Nanobody recognition of a RelE/StbE family toxin

A surface that mixes hydrocarbon with charge poses a double problem: a binder must cover the nonpolar groups while leaving the polar ones with partners or access to water. The site considered here, on a bacterial type II toxin-antitoxin mRNA interferase toxin of the RelE/StbE family, set valine, isoleucine, leucine and tyrosine among lysines and acidic residues.

Target sequence: MREVIITSSFKKDYKRLKRSARYNMDELQKVVEQLSISILPLAQKYRDHSLTGNLNYCRECHIRPDWLFIYRLDENDLVLVRTGSHSDLSNLQNG

Starting nanobody (VHH): EVQLVESGGGLVQAGGSLRLSCVASGITISGRFMAWYRQPPGNERDWVATIGYTGTNSADSVKGRFTVSRDNAKNTLYLQMNSLEPEDTATYYCWDFLDFIWGQGTLVTVSS

The two are predicted to dock like this:
């Protein structure tokens, strides 16, 4: 069982996606809920995987094919790190 | 307009019980990922308990003493607080994930 911690970067990403109206935020909520109560592994459609480099200790899944969600799991915490399209998040991969 | 309004706070002796309410308007709370937080005097806001579509989760410090629930017909989220301790003294807030909306809070004071 995990506390959900929302980073400032995630909040900014989230508000941007919500304003665009192209994203059904219920889909992100479902994944956040599953991770908070430790329903693992995520379904294969989410293509959940570990990240490396600057985002070591983070995982990435696909809410939709071009809708990424980056998070970190600790024993007691679920940290919401970033969300957006591949284009929105491309700088994180280059670091 | 989405609003969350907490009530039910007050002064209680250690070992006592309180039930907090959070009445929602502008949204239907059924199935939503919602939570209770608390802010002790002079401290940061701490997570207390979460309710979602599939279940509930609570902080270790309140596990077994606090229970989160909702009444969909009344569009109301509850926090049942039992075996209260002075450390539970705080302003309690309800929160909705989808709209990132907080209530104004309700004060709980637990006297020794």
């Amino acid at each position: 069982m995990r506390e959900v911690i929302i980073t400032s970067s995630f909040k900014k990403d989230y508000k941007r996606l919500k304003r665009s109206a192209r994203y059904n935020m219920d889909e992100l909520q479902k994944v956040v809920e599953q991770l908070s109560i430790s329903i693992l592994p995520l379904a294969q459609k989410y293509r959940d995987h570990s990240l490396t480099g600057n985002l070591n200790y983070c995982r990435e899944c696909h809410i939709r094919p071009d809708w990424l969600f980056i998070y970190r799991l600790d024993e007691n915490d679920l940290v919401l790190v970033r969300t957006g399209s591949h284009s929105d998040l491309s700088n994180l991969q280059n670091g | 307009e989405v609003q969350l309004v907490e009530s039910g706070g007050g002064l209680v002796q250690a070992g006592g019980s309180l039930r907090l309410s959070c009445v929602a308007s502008g949204i239907t709370i059924s199935g939503r990922f919602m939570a209770w937080y608390r802010q002790p005097p002079g401290n940061e806001r701490d997570w207390v308990a979460t309710i979602g579509y599939t279940g509930t989760n609570s902080a270790d410090s309140v596990k077994g003493r606090f229970t989160v629930s909702r009444d969909n017909a009344k569009n109301t989220l509850y926090l049942q607080m039992n075996s209260l301790e002075p450390e539970d003294t705080a302003t309690y807030y309800c929160w909705d994930f989808l709209d990132f909306i907080w209530g104004q809070g309700t004060l709980v004071t637990v006297s020794s």

All structures and effects on binding were computed, and none was tested by experiment. Residues are numbered sequentially along each chain, without an antibody numbering scheme.

In the starting model, Phe97 of the binder's third binding loop (CDR3) lay against target Ile6, Tyr14, Gln29, Val32 and Leu80. Binder Trp95, Leu98 and Phe100 packed nearby, and Asp99 paired with target Lys18. Phe33 of CDR1 reached target strand and helix alike, while CDR2 met target Met1 and Glu33.

In round 1, Phe97Tyr/Asp99Asn was predicted to be strongly deleterious. The pair added a hydroxyl to a ring in largely nonpolar surroundings and removed the charge facing target Lys18. No reliable binding mode emerged, and the two effects could not be separated.

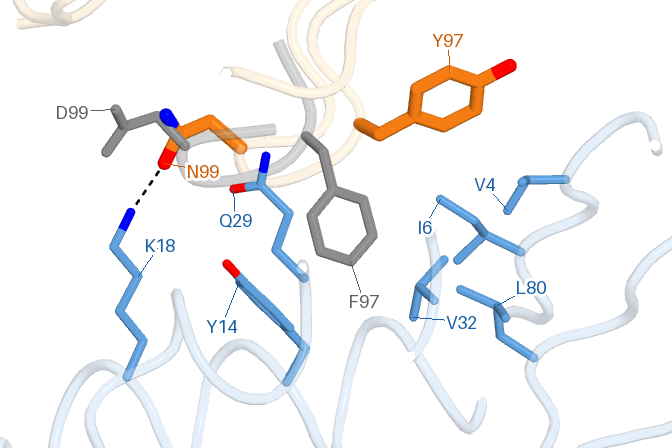
Phe97Tyr/Asp99Asn near target Ile6, Tyr14, Lys18 and Val32, with old side chains gray, new ones orange and target residues blue. In every panel, a dashed line is a polar contact in that particular model; the description keeps to bonds found in a majority of the models.

Round 2 tried Asp99Gln, which ranked far lower than the starting sequence and could not be placed with confidence. A neutral amide cannot keep the salt bridge to target Lys18, although this result could not distinguish lost charge from an awkward fit of glutamine.

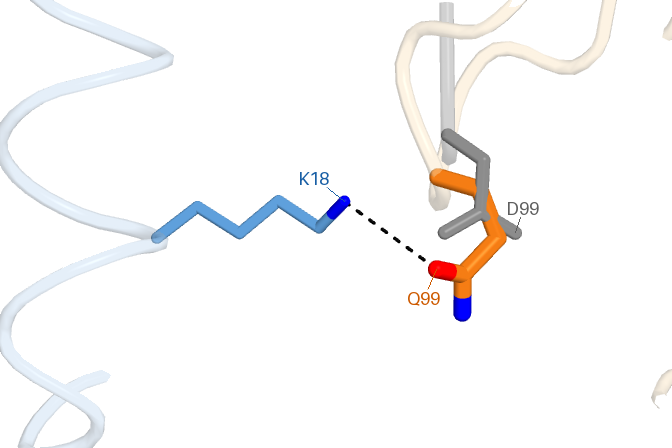
Asp99Gln beside target Lys18.

Thr54Leu, in round 3, ranked higher and gave the new working design. This CDR2 residue surrendered its side-chain hydrogen bond to target Glu33, kept the backbone one, and now rested against Glu33, Gln34 and Ile37. Covering that helix with hydrocarbon probably repaid the loss of a bond for which water could compete.

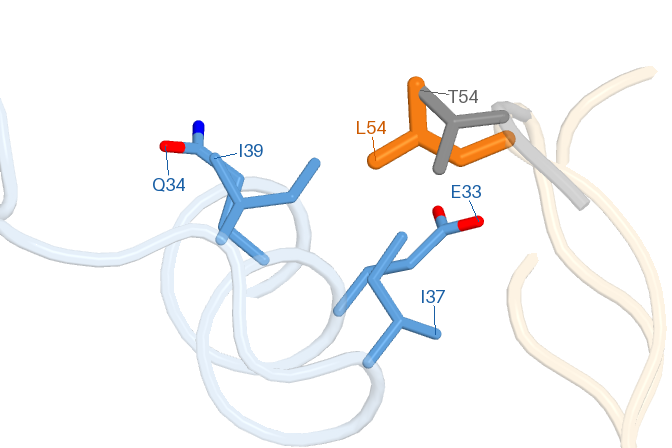
Thr54Leu with target Glu33, Gln34 and Ile37.

In round 4, Phe33Leu/Phe100Asp ranked lower. Binder Leu33 retained target Gln29 but no longer reached Val4 or Glu33. Asp100 merely grazed target Lys11, where the ring had covered Ile6, Phe10, Lys11 and Tyr14. Binder Phe97 also lost Tyr14, though Gly31 gained a backbone hydrogen bond to Gln29. Reduced packing at either mutated position could have been responsible.

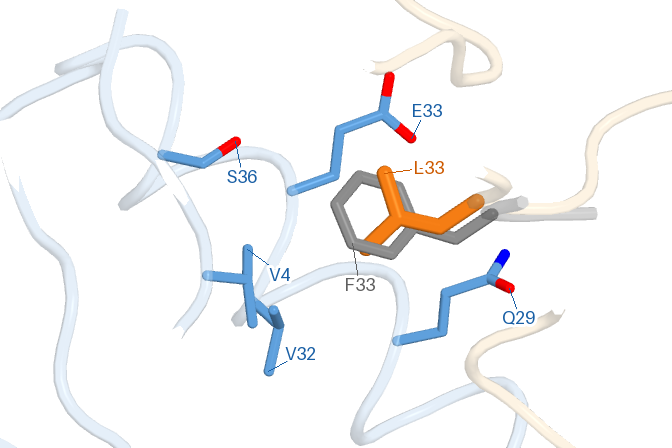
Phe33Leu with target Val4, Gln29 and Glu33.

The prediction for Gly52Asn in round 5 was strongly deleterious. This CDR2 glycine had only brushed target Glu33, yet the mutant had no dependable placement. Lost contacts offered no explanation; the loop may have needed glycine's small size or backbone freedom.

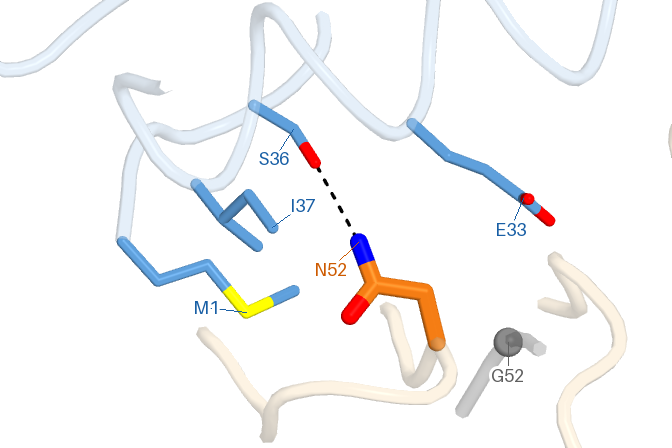
Gly52Asn near target Glu33, Ser36 and Ile37.

Phe97Ile ranked far lower in round 6. The branched side chain only skimmed target Val4 and Ile6, and binder Leu98 lost its backbone hydrogen bond to Lys18 and its packing against Met25 and Asp26. New contacts from binder Gly31, Tyr37 and Trp47 did not compensate. Hydrophobicity without the ring's reach and flat shape appeared insufficient.

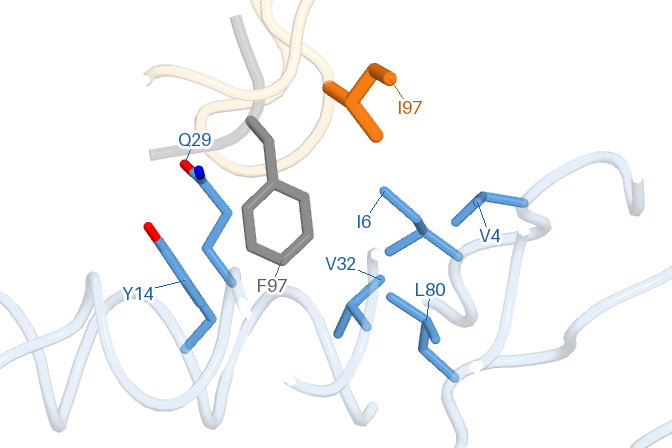
Phe97Ile among target Ile6, Tyr14, Val32 and Leu80.

Round 7 introduced Phe33Tyr/Asp99Glu, which was predicted to be neutral and was not retained. Binder Tyr33 preserved the ring's contacts and added a hydrogen bond to target Ser36, while Glu99 maintained the salt bridge to Lys18. The extra bond brought the pair no evident advantage.

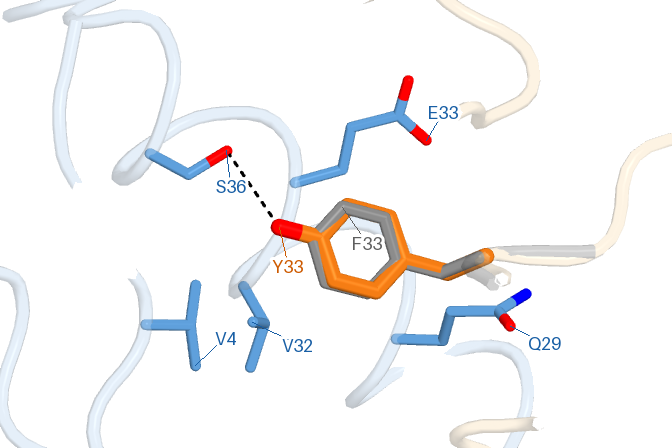
Phe33Tyr with target Val4, Gln29, Glu33 and Ser36.

Asn57Gly was predicted to be beneficial in round 8 and joined Thr54Leu in the working design. Removing this CDR2 side chain nearly abolished its contact with target Met1, but binder Thr50 now lay against that methionine. Glycine may have made room for a better local fit.

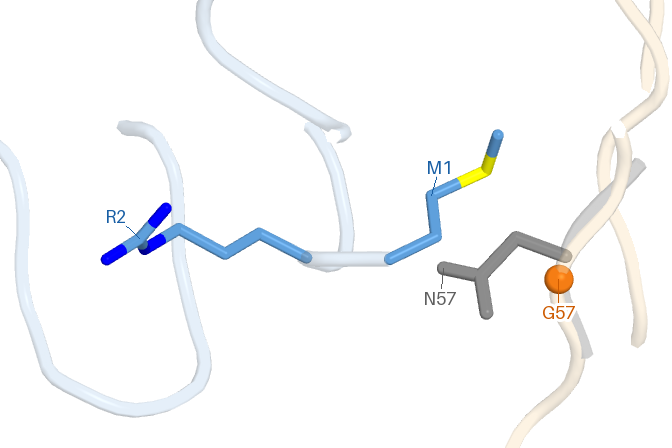
Asn57Gly near target Met1 and Arg2.

In round 9, Tyr53Glu/Phe100Leu ranked higher, and both mutations were carried forward. Binder Glu53 kept the backbone hydrogen bond to target Glu33, while Leu100 retained only Tyr14 of the ring's former partners. The contacts did not explain the gain, and neither mutation could be credited alone.

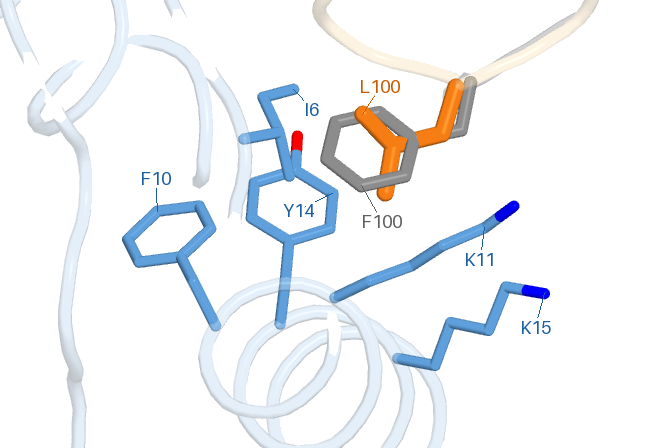
Phe100Leu with target Ile6, Phe10, Lys11 and Tyr14.

On its own, Phe97Tyr was predicted to be deleterious in round 10. The phenol lay against target Val4 and Ile6, having left Tyr14, Gln29, Val32 and Leu80. Binder Phe33 lost its hold on Gln29, as did Trp95 on Ile6. The cost of burying a hydroxyl plausibly displaced the ring and disturbed its neighbors.

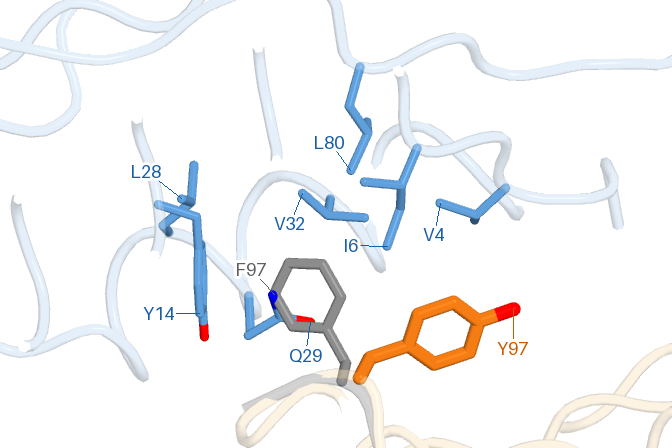
Phe97Tyr among target Val4, Ile6, Tyr14, Val32 and Leu80.

Leu54Phe/Asp99Tyr followed in round 11 and ranked lower. Binder Phe54 reproduced leucine's contacts with target Glu33 and Ile37. Tyr99 exchanged the salt bridge for packing against Lys18, and binder Leu98 lost its backbone bond to Lys18 and its contact with Gln29. The visible losses lay in CDR3, but a cost from Phe54 could not be excluded.

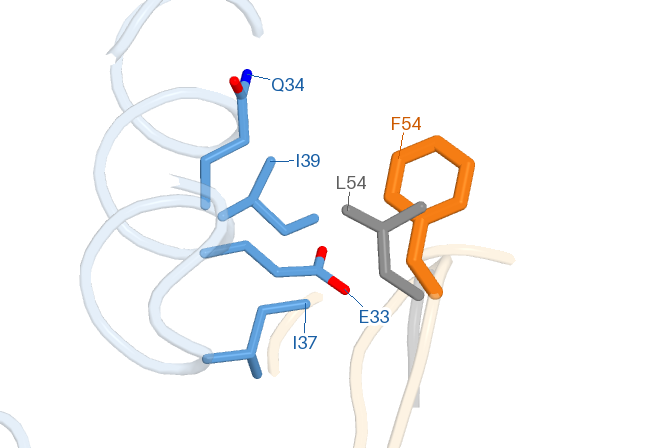
Leu54Phe with target Glu33, Gln34 and Ile37.

With Phe33Trp/Phe97Tyr, round 12 ranked far lower. Binder Trp33 added target Val32 but lacked the backbone bond to Gln29, and Tyr97 engaged only Val4. Binder Trp95 and Leu98 lost packing, although Leu54 and Leu100 gained some. Since Phe97Tyr alone had cost the same working design less, the bulky indole apparently added harm in this combination.

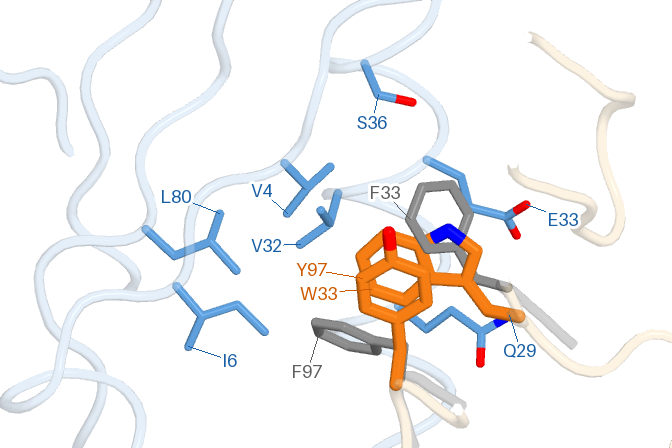
Phe33Trp/Phe97Tyr with target Val4, Ile6, Gln29 and Val32.

In round 13, Phe33Glu was predicted to be strongly deleterious, and no credible complex was obtained. The binder's ring had covered target Val4, Gln29 and Glu33. A carboxylate there would probably sacrifice packing and be repelled by the target's glutamate.

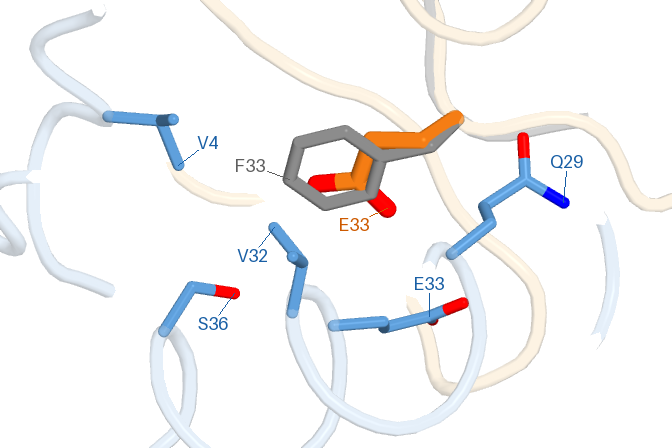
Phe33Glu laid onto the earlier design's pose, near target Val4, Gln29 and Glu33.

Leu100Ile, in round 14, ranked about level with the working design and was set aside. Isoleucine reached target Ile6 and Lys11 as well as Tyr14, suggesting that broader contact here was of little value in itself.

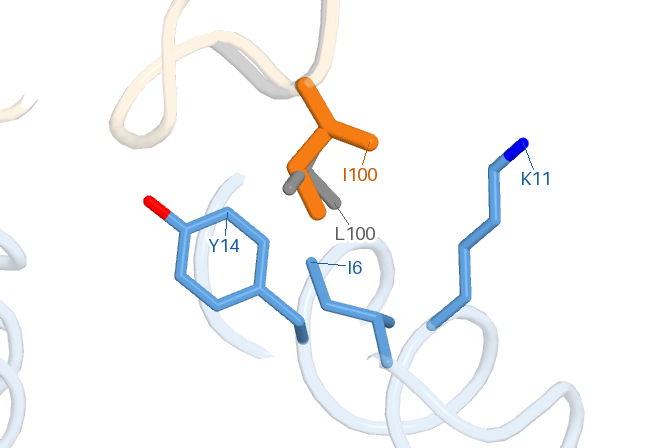
Leu100Ile with target Ile6, Lys11 and Tyr14.

Round 15 gave a neutral prediction for Gly31Tyr/Phe33Tyr, and neither was kept. Where glycine had scarcely met target Gln29, binder Tyr31 formed a backbone hydrogen bond to it and leaned on Asp26. Tyr33 again bonded to target Ser36. The cost of stripping water from polar groups may have offset these additions.

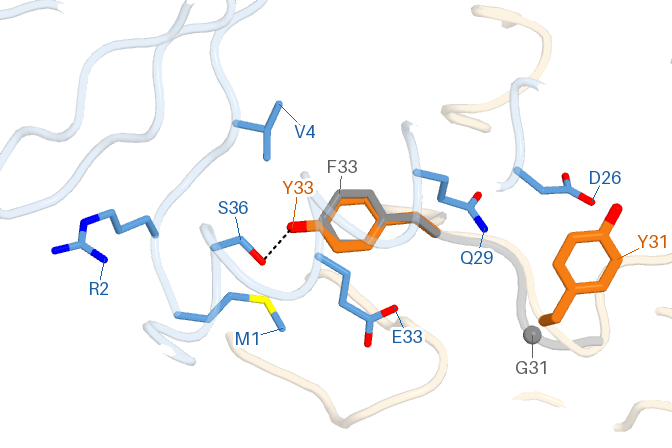
Gly31Tyr/Phe33Tyr with target Asp26, Gln29, Glu33 and Ser36.

Asp99Met was predicted to be neutral in round 16 and was not adopted. Methionine made only glancing contact with target Lys18, and both the salt bridge and binder Leu98's backbone bond to that lysine disappeared. The charge therefore seemed dispensable in this working design, and the contacts left unexplained why glutamine had fared so poorly in the starting one.

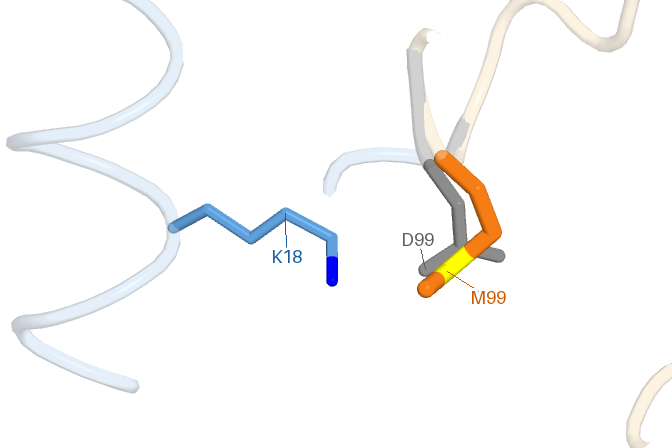
Asp99Met beside target Lys18.

The best design overall carried Tyr53Glu/Thr54Leu/Asn57Gly/Phe100Leu. It ranked far higher than the start, and its interface was modeled with confidence.

Final sequence: EVQLVESGGGLVQAGGSLRLSCVASGITISGRFMAWYRQPPGNERDWVATIGELGTGSADSVKGRFTVSRDNAKNTLYLQMNSLEPEDTATYYCWDFLDLIWGQGTLVTVSS

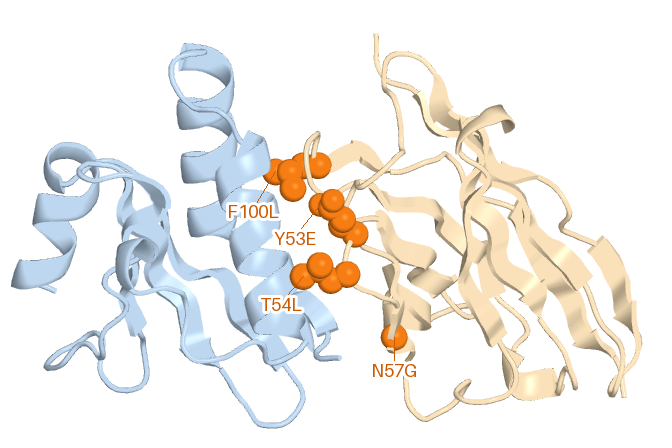
The whole final complex, with the target pale blue, the binder pale orange and side chains that differ from the start as orange spheres.

The predictions favored a binder built around aromatic rings at positions 97 and 33. Phe97 suited the patch formed by target Ile6, Tyr14, Val32 and Leu80, while phenylalanine or tyrosine at binder position 33 spanned Val4, Gln29 and Glu33. Binder Trp95 and Leu98 supported this core but were never varied. Around it, the models preferred leucine at 54, against the target helix, and glycine at 52 and 57. Leucine and isoleucine served equally at 100, and Glu53 was favored only as part of a pair with Leu100. Position 99 accepted aspartate, glutamate or methionine in the backgrounds tried.

The predictions argued against tyrosine or isoleucine at 97, glutamate at 33, asparagine at 52 and, at least in the starting design, glutamine at 99. Paired mutations cast less certain doubt on leucine or tryptophan at 33 and aspartate at 100. They favored preserving the fit of the central rings over simply adding contacts around them.